The target is a dynein light chain from the Schistosomatidae, the blood flukes, and the binder is an antibody Fv. The site spans two helices of the target and the loops and strands beside them.

Target sequence: MANGMAIDKSRAVIDKSDMLPEMEDDAVYVAANAMEKHNIDMHIASYIKHEFDRKYKPTWNCIVGKNFGSFIHHDRGGFVSFRLNGLNVLLFKLG

Starting Fv: VH: QVQLVQSGGEVKKPGASVKVSCKASGYTFTAHLMSWVRQAPGQGLEWMGWILPYTGKTNYEQKFQGRVTMTTDTSTGTAYMELRSLTSDDTAVYYCARRHYYDTSSSGFSIKEVWGQGTTVTVSS VL: DIQLTQSPDSLAVSLGERATINCKSSQSLLDSVSGLNYLAWYQQKPGQPPKLLIYWASNRASGVPDRFSGSGSGTDFTLTISSLQAEDVAVYYCQQKFGYTYTFGGGTKVDIK

In silico complex, binder last:
């Protein structure tokens, strides 16, 4: 079920991050905007990924869902995992 | 049209505290990283700290640690900076600032930084 | 903490002439993941808050005239005003946003000669 009907931008929980503070803040901001505009997890992930490619150079990857495991490689400084509005967001750069 | 509107100037005695507010105006609320910067008369800009409104996470310049508390109320779009144990060295204009991203008509984007008008705090014996 | 050293402390430049301001960082401001240098330039006129001119070392902020340009990478950065105008009389600051503290340079006062 989509969580976009009641997005609360003030309740992000950072689970793990090696991003600079300004980039980490922007990841949450972009995700909040994505969730305001989209209800489907893949469309949310696509929005976030494309915004980060546009701002910080390709290539970014994003996974959005309620419950998933992950084990990935990422470029140093290019990783954040957080929860917002009942969704887990994994955003990382590799390549 | 987007503005950060700060609370009015204050005169304080040494040892007192001051709490400055900074409210976004002319917009739909956005909760982005907020910096606080001060400038003593005739001096340069001095960064005090930032707050991440989404998490409440803060980081303060070392000289202010233990004396400053930065908070936000995301429901009202207001940030606060409290500085305690004031001395005459704290006389300054205090600014809040945050950045704002916006799309250009060419499908690119640009950054604008919005600064409050400044709040003059005078600490006199 | 990352320290920023601006030079010169002040300069006087004839109208229409080029002004060059330098900022040197105690450590690299280049973020390898993004390829961006987290260095900004600000203009401040008396009685006003600072105005962002340049972000990420070389990108002009919205509404900033083309005569302002930023360059440099790593530890050495330059703000150039290609043709100084009367309204450009101000103090200019660099700021880094690479570390956890967002320190400013000491400022450079630009006047008309």
């Amino acid at each position: 079920m989509a969580n976009g009907m009641a997005i609360d931008k003030s309740r992000a929980v950072i689970d793990k991050s090696d991003m600079l503070p300004e980039m980490e803040d922007d990841a949450v901001y972009v995700a909040a905007n994505a969730m305001e505009k989209h209800n489907i997890d893949m469309h949310i992930a696509s929005y976030i990924k494309h915004e980060f490619d546009r701002k910080y150079k390709p290539t970014w990857n994003c996974i959005v869902g309620k419950n998933f495991g992950s084990f990935i490689h990422h470029d140093r400084g290019g990783f954040v995992s957080f929860r917002l509005n009942g969704l887990n967001v994994l955003l990382f750069k590799l390549g | 049209q987007v503005q950060l509107v700060q609370s009015g100037g204050e005169v304080k005695k040494p040892g007192a505290s001051v709490k400055v507010s900074c409210k976004a105006s002319g917009y739909t609320f956005t909760a982005h990283l907020m910096s606080w910067v001060r400038q003593a008369p005739g001096q340069g800009l001095e960064w005090m700290g930032w707050i991440l409104p989404y998490t409440g996470k803060t980081n303060y310049e070392q000289k202010f640690q233990g004396r400053v508390t930065m908070t936000t109320d995301t429901s009202t779009g207001t940030a606060y900076m409290e500085l305690r144990s004031l001395t005459s060295d704290d006389t300054a204009v205090y600014y809040c600032a945050r950045r704002h991203y916006y799309d250009t008509s060419s499908s690119g984007f640009s950054i604008k930084e919005v600064w409050g008008q400044g709040t003059t705090v005078t600490v006199s014996s | 903490d990352i320290q920023l050293t601006q030079s010169p402390d002040s300069l006087a430049v004839s109208l229409g002439e080029r002004a060059t301001i330098n900022c040197k960082s105690s450590q690299s401001l280049l973020d390898s993941v993004s390829g961006l240098n987290y260095l900004a330039w600000y203009q401040q006129k008396p009685g006003q808050p600072p105005k962002l001119l340049i972000y990420w070392a070389s990108n002009r902020a919205s509404g900033v005239p083309d005569r302002f340009s930023g360059s440099g990478s790593g530890t050495d950065f330059t703000l150039t005003i290609s043709s100084l105008q009367a309204e450009d009389v101000a103090v200019y600051y660099c700021q880094q946003k690479f570390g956890y503290t967002y320190t400013f340079g000491g400022g450079t006062k630009v006047d008309i000669k």

Binder residues carry the prefix H: or L: and are numbered sequentially along each chain, while unprefixed residues belong to the target. All structures and binding outcomes here are predictions, with no experimental measurements behind them.

In the starting model, CDR-H1 and CDR-H2 lie along the helix bearing Pro21, Asp25 and Tyr29. CDR-H3 forms salt bridges with Glu22 and Arg54, and CDR-L1 reaches Leu20, Tyr56 and the loop around Gly77. Each design is built on and compared with the parent sequence, meaning the best one so far.

The first design combines H:F109R with L:Y38G. H:Phe109 rests against Arg54 and Lys55, and L:Tyr38 against Leu20. The pair is predicted to bind worse. The arginine forms a salt bridge with Glu51 but sits near the positive Arg54, and the glycine makes no lasting contact. Charge repulsion and lost packing could both contribute.

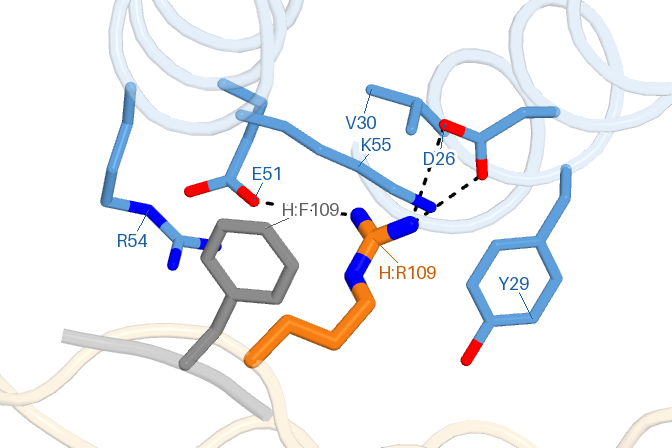
H:F109R near Glu51, Arg54 and Lys55, with the old side chain in gray, the new one in orange and target residues in blue. Here and below, any dashes link polar atoms that lie close in one sampled model; the text follows the consensus of the predictions, so the two can differ.

H:P53S and L:Y102K replace a proline that grazes Asp25 and a tyrosine that grazes Pro21 and Glu22. Predicted affinity decreases. The Fv docks differently, with H:Ser53 making no stable contact and L:Lys102 hydrogen bonding to Asn33. Either original residue may help hold its loop in shape.

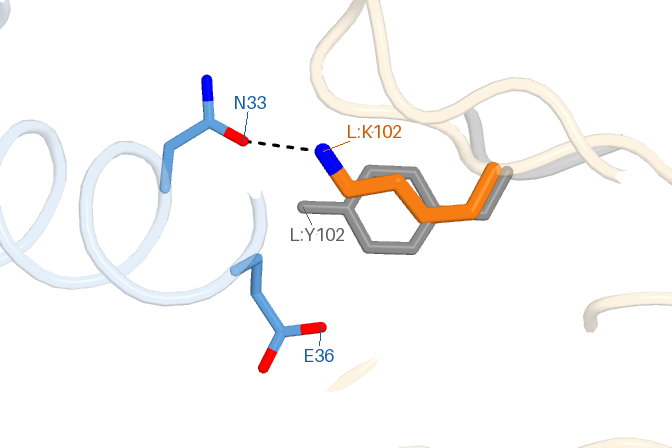
L:Y102K near Asn33 and Glu36, with the old binder laid onto the new pose.

L:V33Q changes a valine that nestles among Trp60, Gly77, Gly78 and Lys93. This design comes out behind in the prediction. Glutamine keeps the backbone hydrogen bond to Lys93 but lies against Asp75 instead, and neighboring residues lose contacts with Leu20 and Tyr56. The valine's niche seems to suit a compact, nonpolar side chain.

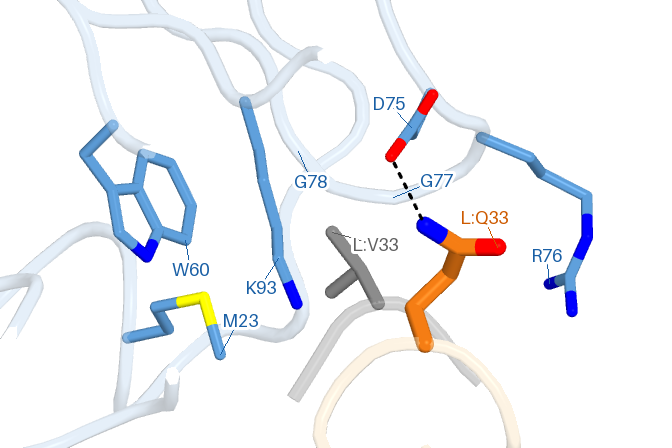
L:V33Q among Trp60, Asp75, Gly77, Gly78 and Lys93.

H:F109Q replaces the ring lying on Arg54 and Lys55, while L:G35A adds a methyl group where glycine just reaches Lys57. Together they are predicted to be damaging. The alanine settles against Lys57, but the glutamine only brushes the target, and Arg54 loses its salt bridge with H:Asp103 and its hydrogen bond with H:Gly108. The ring probably helps seat CDR-H3, though the alanine's effect cannot be separated out.

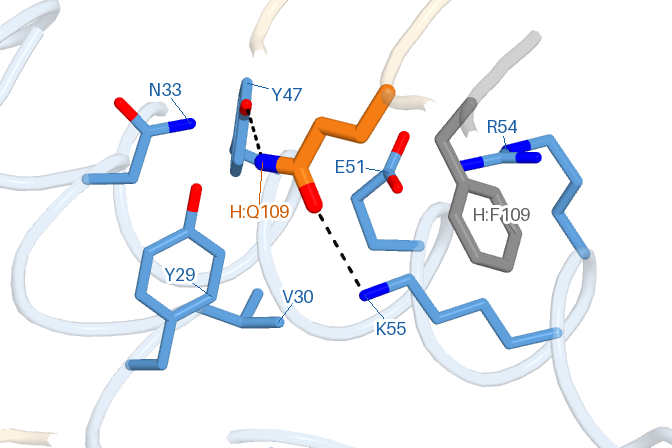
H:F109Q near Glu51, Arg54 and Lys55, with the old binder laid onto the new pose.

Next come L:S34D and L:G99Q, at a serine that contacts Tyr56 and a glycine at the edge of Pro21. The design is predicted to bind far worse. No reliable pose emerges, so there are no contacts to explain the result. A charge beside Tyr56 or a side chain in place of the flexible glycine might be responsible.

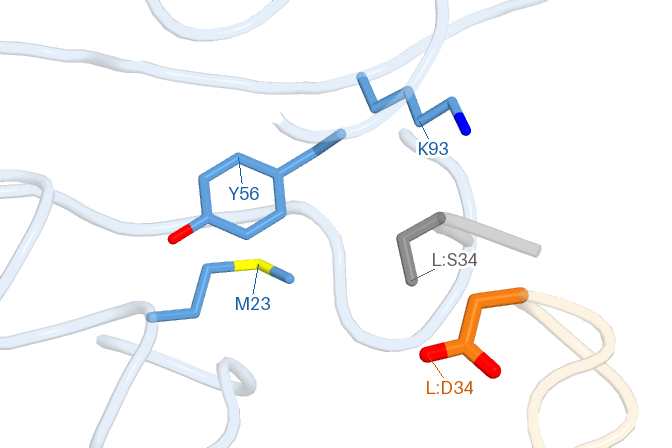
L:S34D with Met23, Tyr56 and Lys93.

H:Y101F removes the hydroxyl from a ring touching Lys55, and L:D31S shortens a residue touching Leu20. The combination is predicted to be tolerated, with no clear gain, so the parent sequence stays. H:Phe101 contacts Asp26 and Lys55, while L:Ser31 has no steady partner. Neither the hydroxyl nor the aspartate appears to contribute much.

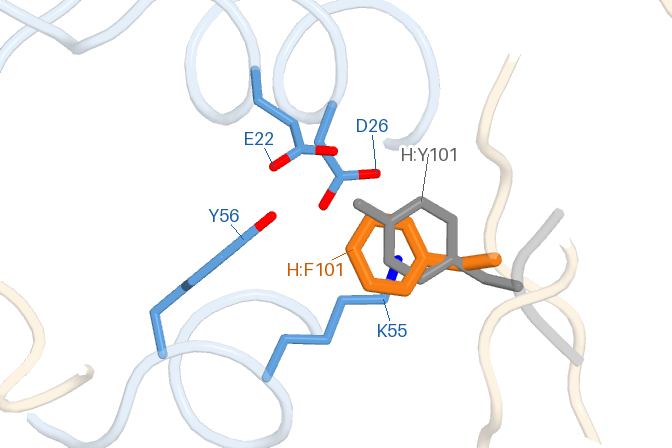
H:Y101F near Glu22, Asp26, Lys55 and Tyr56.

L:D31Y and L:L36F put aromatic rings where aspartate meets Leu20 and leucine meets Tyr56. Predicted affinity increases, and both mutations enter the parent sequence. L:Tyr31 fits against Leu20, Met23 and Gly77 and hydrogen bonds to the backbones of Leu20 and Gly77. L:Phe36 covers Lys55 and Tyr56. Bridging two target loops plausibly outweighs the loss of some heavy-chain contacts, including the backbone bond between H:Tyr54 and Ala12, but this design alone cannot divide the credit.

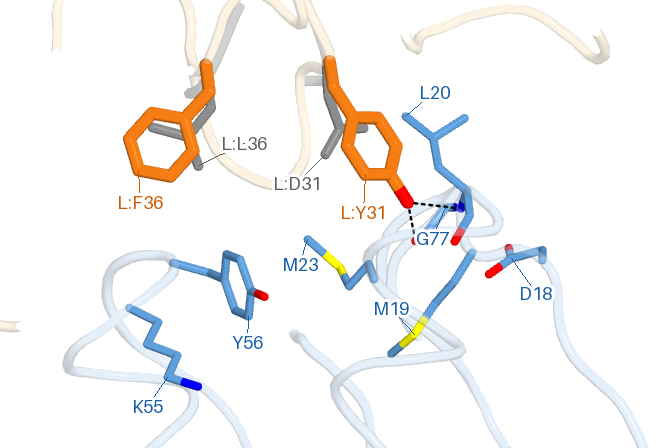
L:D31Y and L:L36F with Leu20, Met23, Lys55, Tyr56 and Gly77.

H:Y101K alters a tyrosine that now only skims Glu22, Asp26, Tyr29 and Lys55. Predicted affinity is essentially unchanged, and the mutation is not kept. The lysine lightly touches Tyr29 and forms no salt bridge with the nearby acids. Since phenylalanine is also accepted, this position looks permissive.

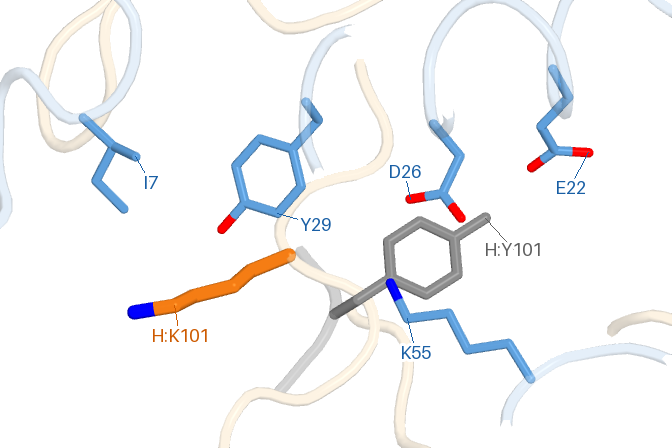
H:Y101K near Glu22, Asp26, Tyr29 and Lys55.

H:G108W is paired with L:Y38L. The glycine's backbone hydrogen bonds to Arg54, and the tyrosine lies against Leu20 and Glu22. The design comes out level in the prediction, leaving the parent sequence in place. Tryptophan preserves the backbone bond, which needs no particular side chain. Leucine scarcely reaches Leu20, perhaps offset by new contacts of L:Lys97 with Glu22 and L:Tyr100 with Pro21.

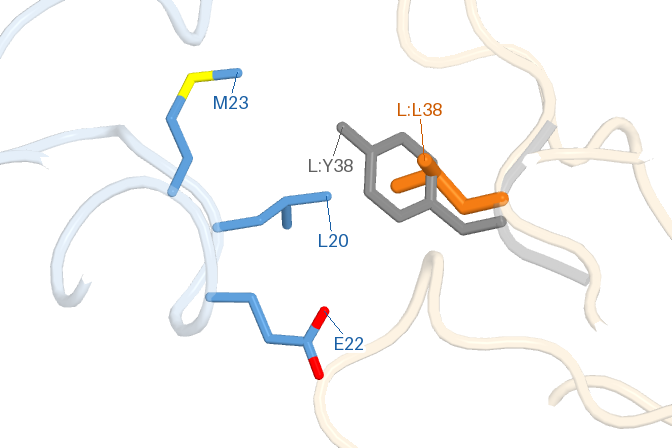
L:Y38L beside Leu20, Glu22 and Met23.

H:F109Y adds a hydroxyl to the ring that, in this parent sequence, leans on Lys55. It is predicted to be tolerated without a clear benefit and is not carried forward. Tyrosine lies against Arg54 and Lys55 and hydrogen bonds to Glu51. The retained ring is probably what matters, as an exposed hydrogen bond often does little more than replace one to water.

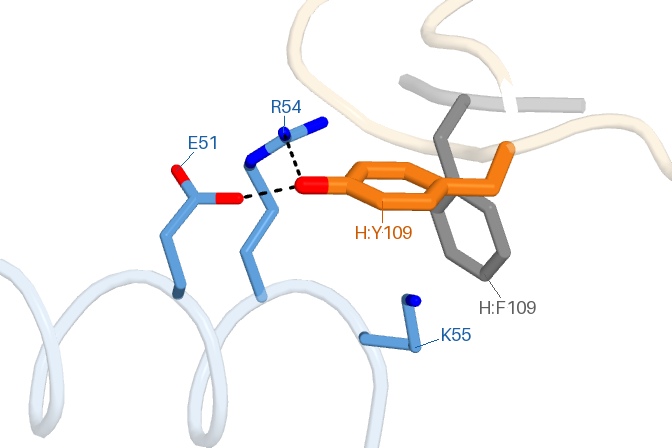
H:F109Y with Glu51, Arg54 and Lys55.

L:F98E and L:Y102I replace two CDR-L3 aromatics, the first resting on Leu20 and the second in slight contact with Pro21 and Glu22. The pair is predicted to be damaging. Neither new residue holds a contact, the pose shifts, and L:Ser34 and L:Trp56 come away from Tyr56. A carboxylate is likely a poor partner for Leu20, although losing the tyrosine may matter too.

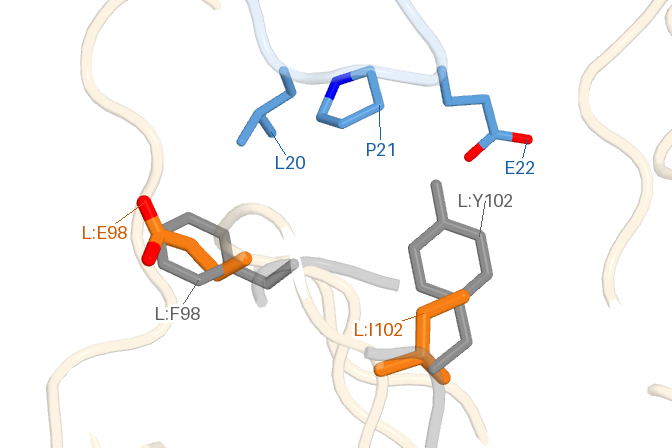
L:F98E and L:Y102I near Leu20, Pro21 and Glu22.

H:W50I puts a smaller, branched side chain in place of a tryptophan that presses on Pro21. The mutation is predicted to be advantageous and joins the parent sequence. Isoleucine hardly touches Pro21, but H:His32 gains a hydrogen bond to Asp26, H:Leu33 again sits against Asp25, and H:Tyr54 recovers its backbone bond with Ala12. A close approach between the like charges of H:Asp103 and Glu51 also disappears. Removing bulk may let the heavy chain settle more comfortably along the helix.

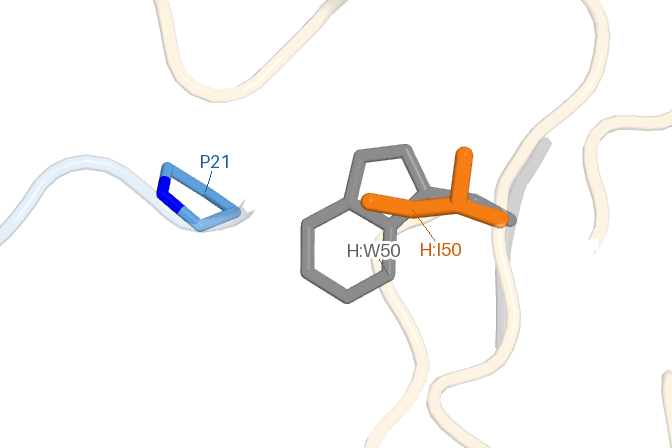
H:W50I beside Pro21.

L:S32W and L:Y102L change two residues with only marginal contacts, the serine with Arg76 and the tyrosine with Pro21 and Glu22. The design falls behind in the prediction. Tryptophan lies over Asp75 and Arg76 and hydrogen bonds to the Arg76 backbone, but leucine finds no steady partner. L:Val33 also loses Met23, and L:Ser34 loses Tyr56. The new ring may pull CDR-L1 out of place, or L:Tyr102 may provide structural support that leucine cannot.

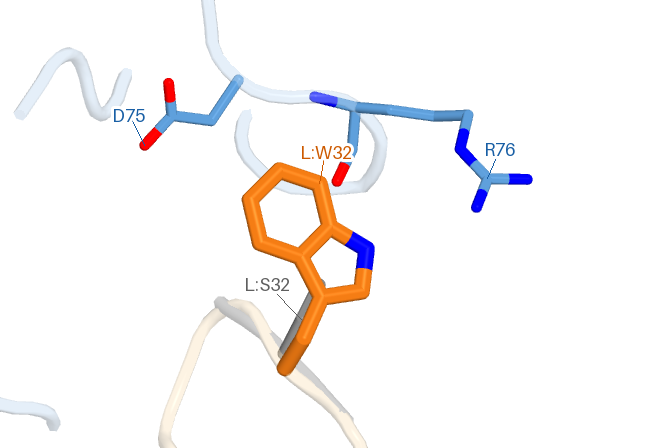
L:S32W with Asp75 and Arg76.

L:Y31L exchanges the tyrosine that spans Leu20, Met23 and Gly77 for an aliphatic residue. Predicted affinity decreases sharply. Leucine makes no stable contact, the pose shifts, and the heavy chain loses interactions with Ala12, Asp25 and Asp26. Hydrophobicity alone seems insufficient here, presumably because leucine lacks both the reach and the hydroxyl.

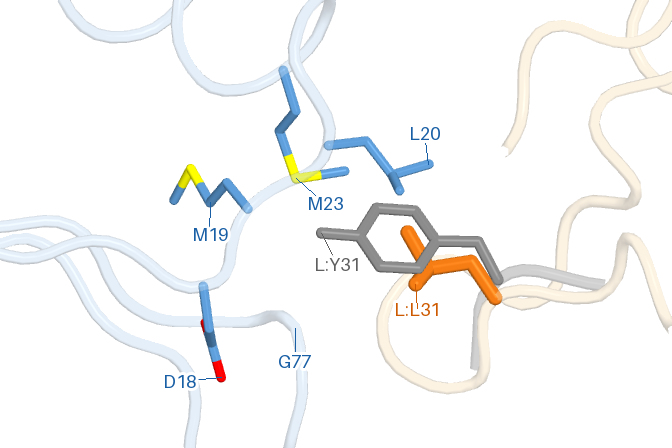
L:Y31L near Leu20, Met23 and Gly77.

L:F98V shrinks a ring that by now only brushes Leu20. It is predicted to bind worse. Valine actually makes firmer contact with Leu20, yet the hydrogen bond from H:His32 to Asp26 and the contact of L:Val33 with Met23 are lost. The phenylalanine may support the surrounding loops, which would also fit the glutamate result.

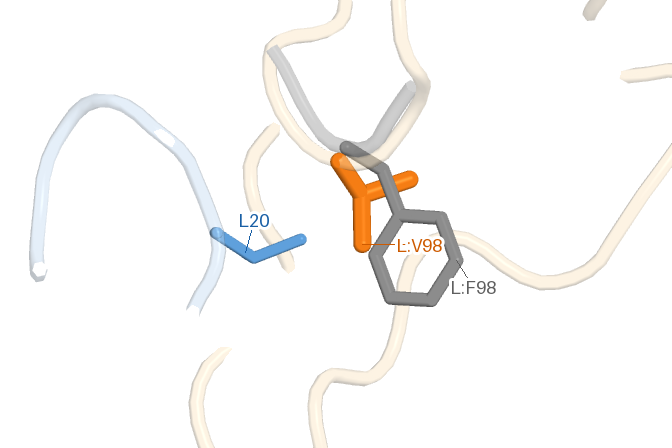
L:F98V beside Leu20.

L:Y31D restores the starting aspartate in place of the tyrosine bonded to the Leu20 and Gly77 backbones. This design comes out far behind in the prediction. Aspartate still touches Leu20, but the hydrogen bonds and the contacts with Met23 and Gly77 are gone. Because L:Phe36 and H:Ile50 remain, the reversal isolates the tyrosine and suggests that its bridge is a major contributor in this background.

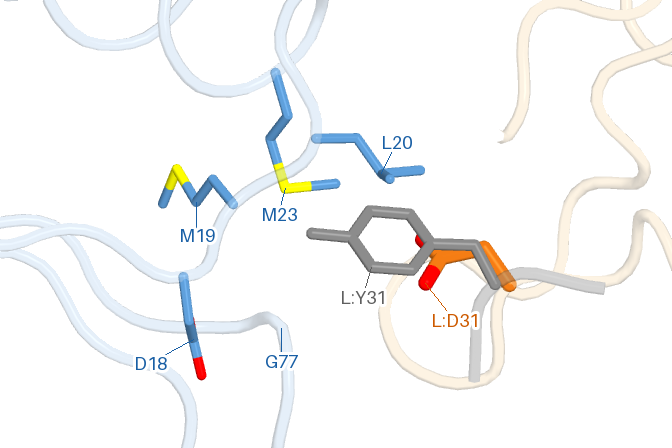
L:Y31D near Asp18, Leu20, Met23 and Gly77.

The best design overall carries L:D31Y, L:L36F and H:W50I. It is predicted to bind better than the starting Fv, and its interface is modelled with moderate confidence.

Final Fv: VH: QVQLVQSGGEVKKPGASVKVSCKASGYTFTAHLMSWVRQAPGQGLEWMGIILPYTGKTNYEQKFQGRVTMTTDTSTGTAYMELRSLTSDDTAVYYCARRHYYDTSSSGFSIKEVWGQGTTVTVSS VL: DIQLTQSPDSLAVSLGERATINCKSSQSLLYSVSGFNYLAWYQQKPGQPPKLLIYWASNRASGVPDRFSGSGSGTDFTLTISSLQAEDVAVYYCQQKFGYTYTFGGGTKVDIK

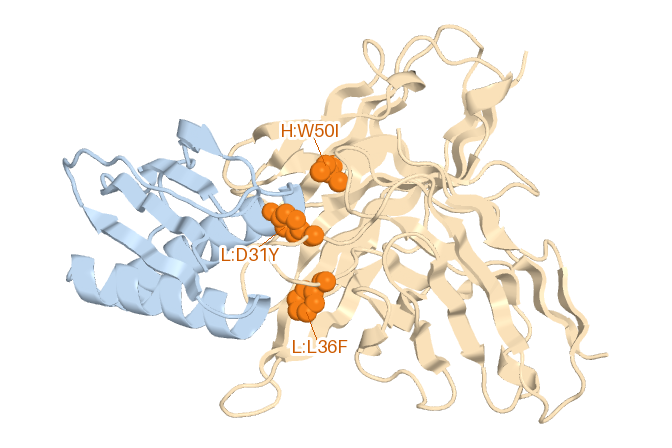
The whole final complex, with the target in pale blue, the binder in pale orange and the side chains changed by L:D31Y, L:L36F and H:W50I as orange spheres.

Against this target, the predictions most clearly favor L:Tyr31, whose ring and hydroxyl link Leu20, Met23 and Gly77. Beside it they favor the compact, nonpolar L:Val33 near Trp60, with L:Ser34, L:Phe36 and L:Trp56 covering Tyr56, though the phenylalanine is never tested alone. On the heavy chain they prefer H:Ile50 to a bulky tryptophan near Pro21, and they appear to favor an aromatic ring, H:Phe109 or H:Tyr109, against Arg54 and Lys55. The best model also retains the salt bridges from H:Arg99 to Glu22 and H:Asp103 to Arg54, while H:Tyr101 and H:Gly108 leave room for variation.

The predictions argue against replacing L:Tyr31 with leucine or aspartate, putting a longer polar residue in place of L:Val33, or shrinking L:Phe98. On evidence from paired mutations only, they also discourage removing the rings of H:Phe109 or L:Tyr102 and combining L:S34D with L:G99Q. A new local contact is often not enough, so check what each mutation does to the modelled fit of the other loops.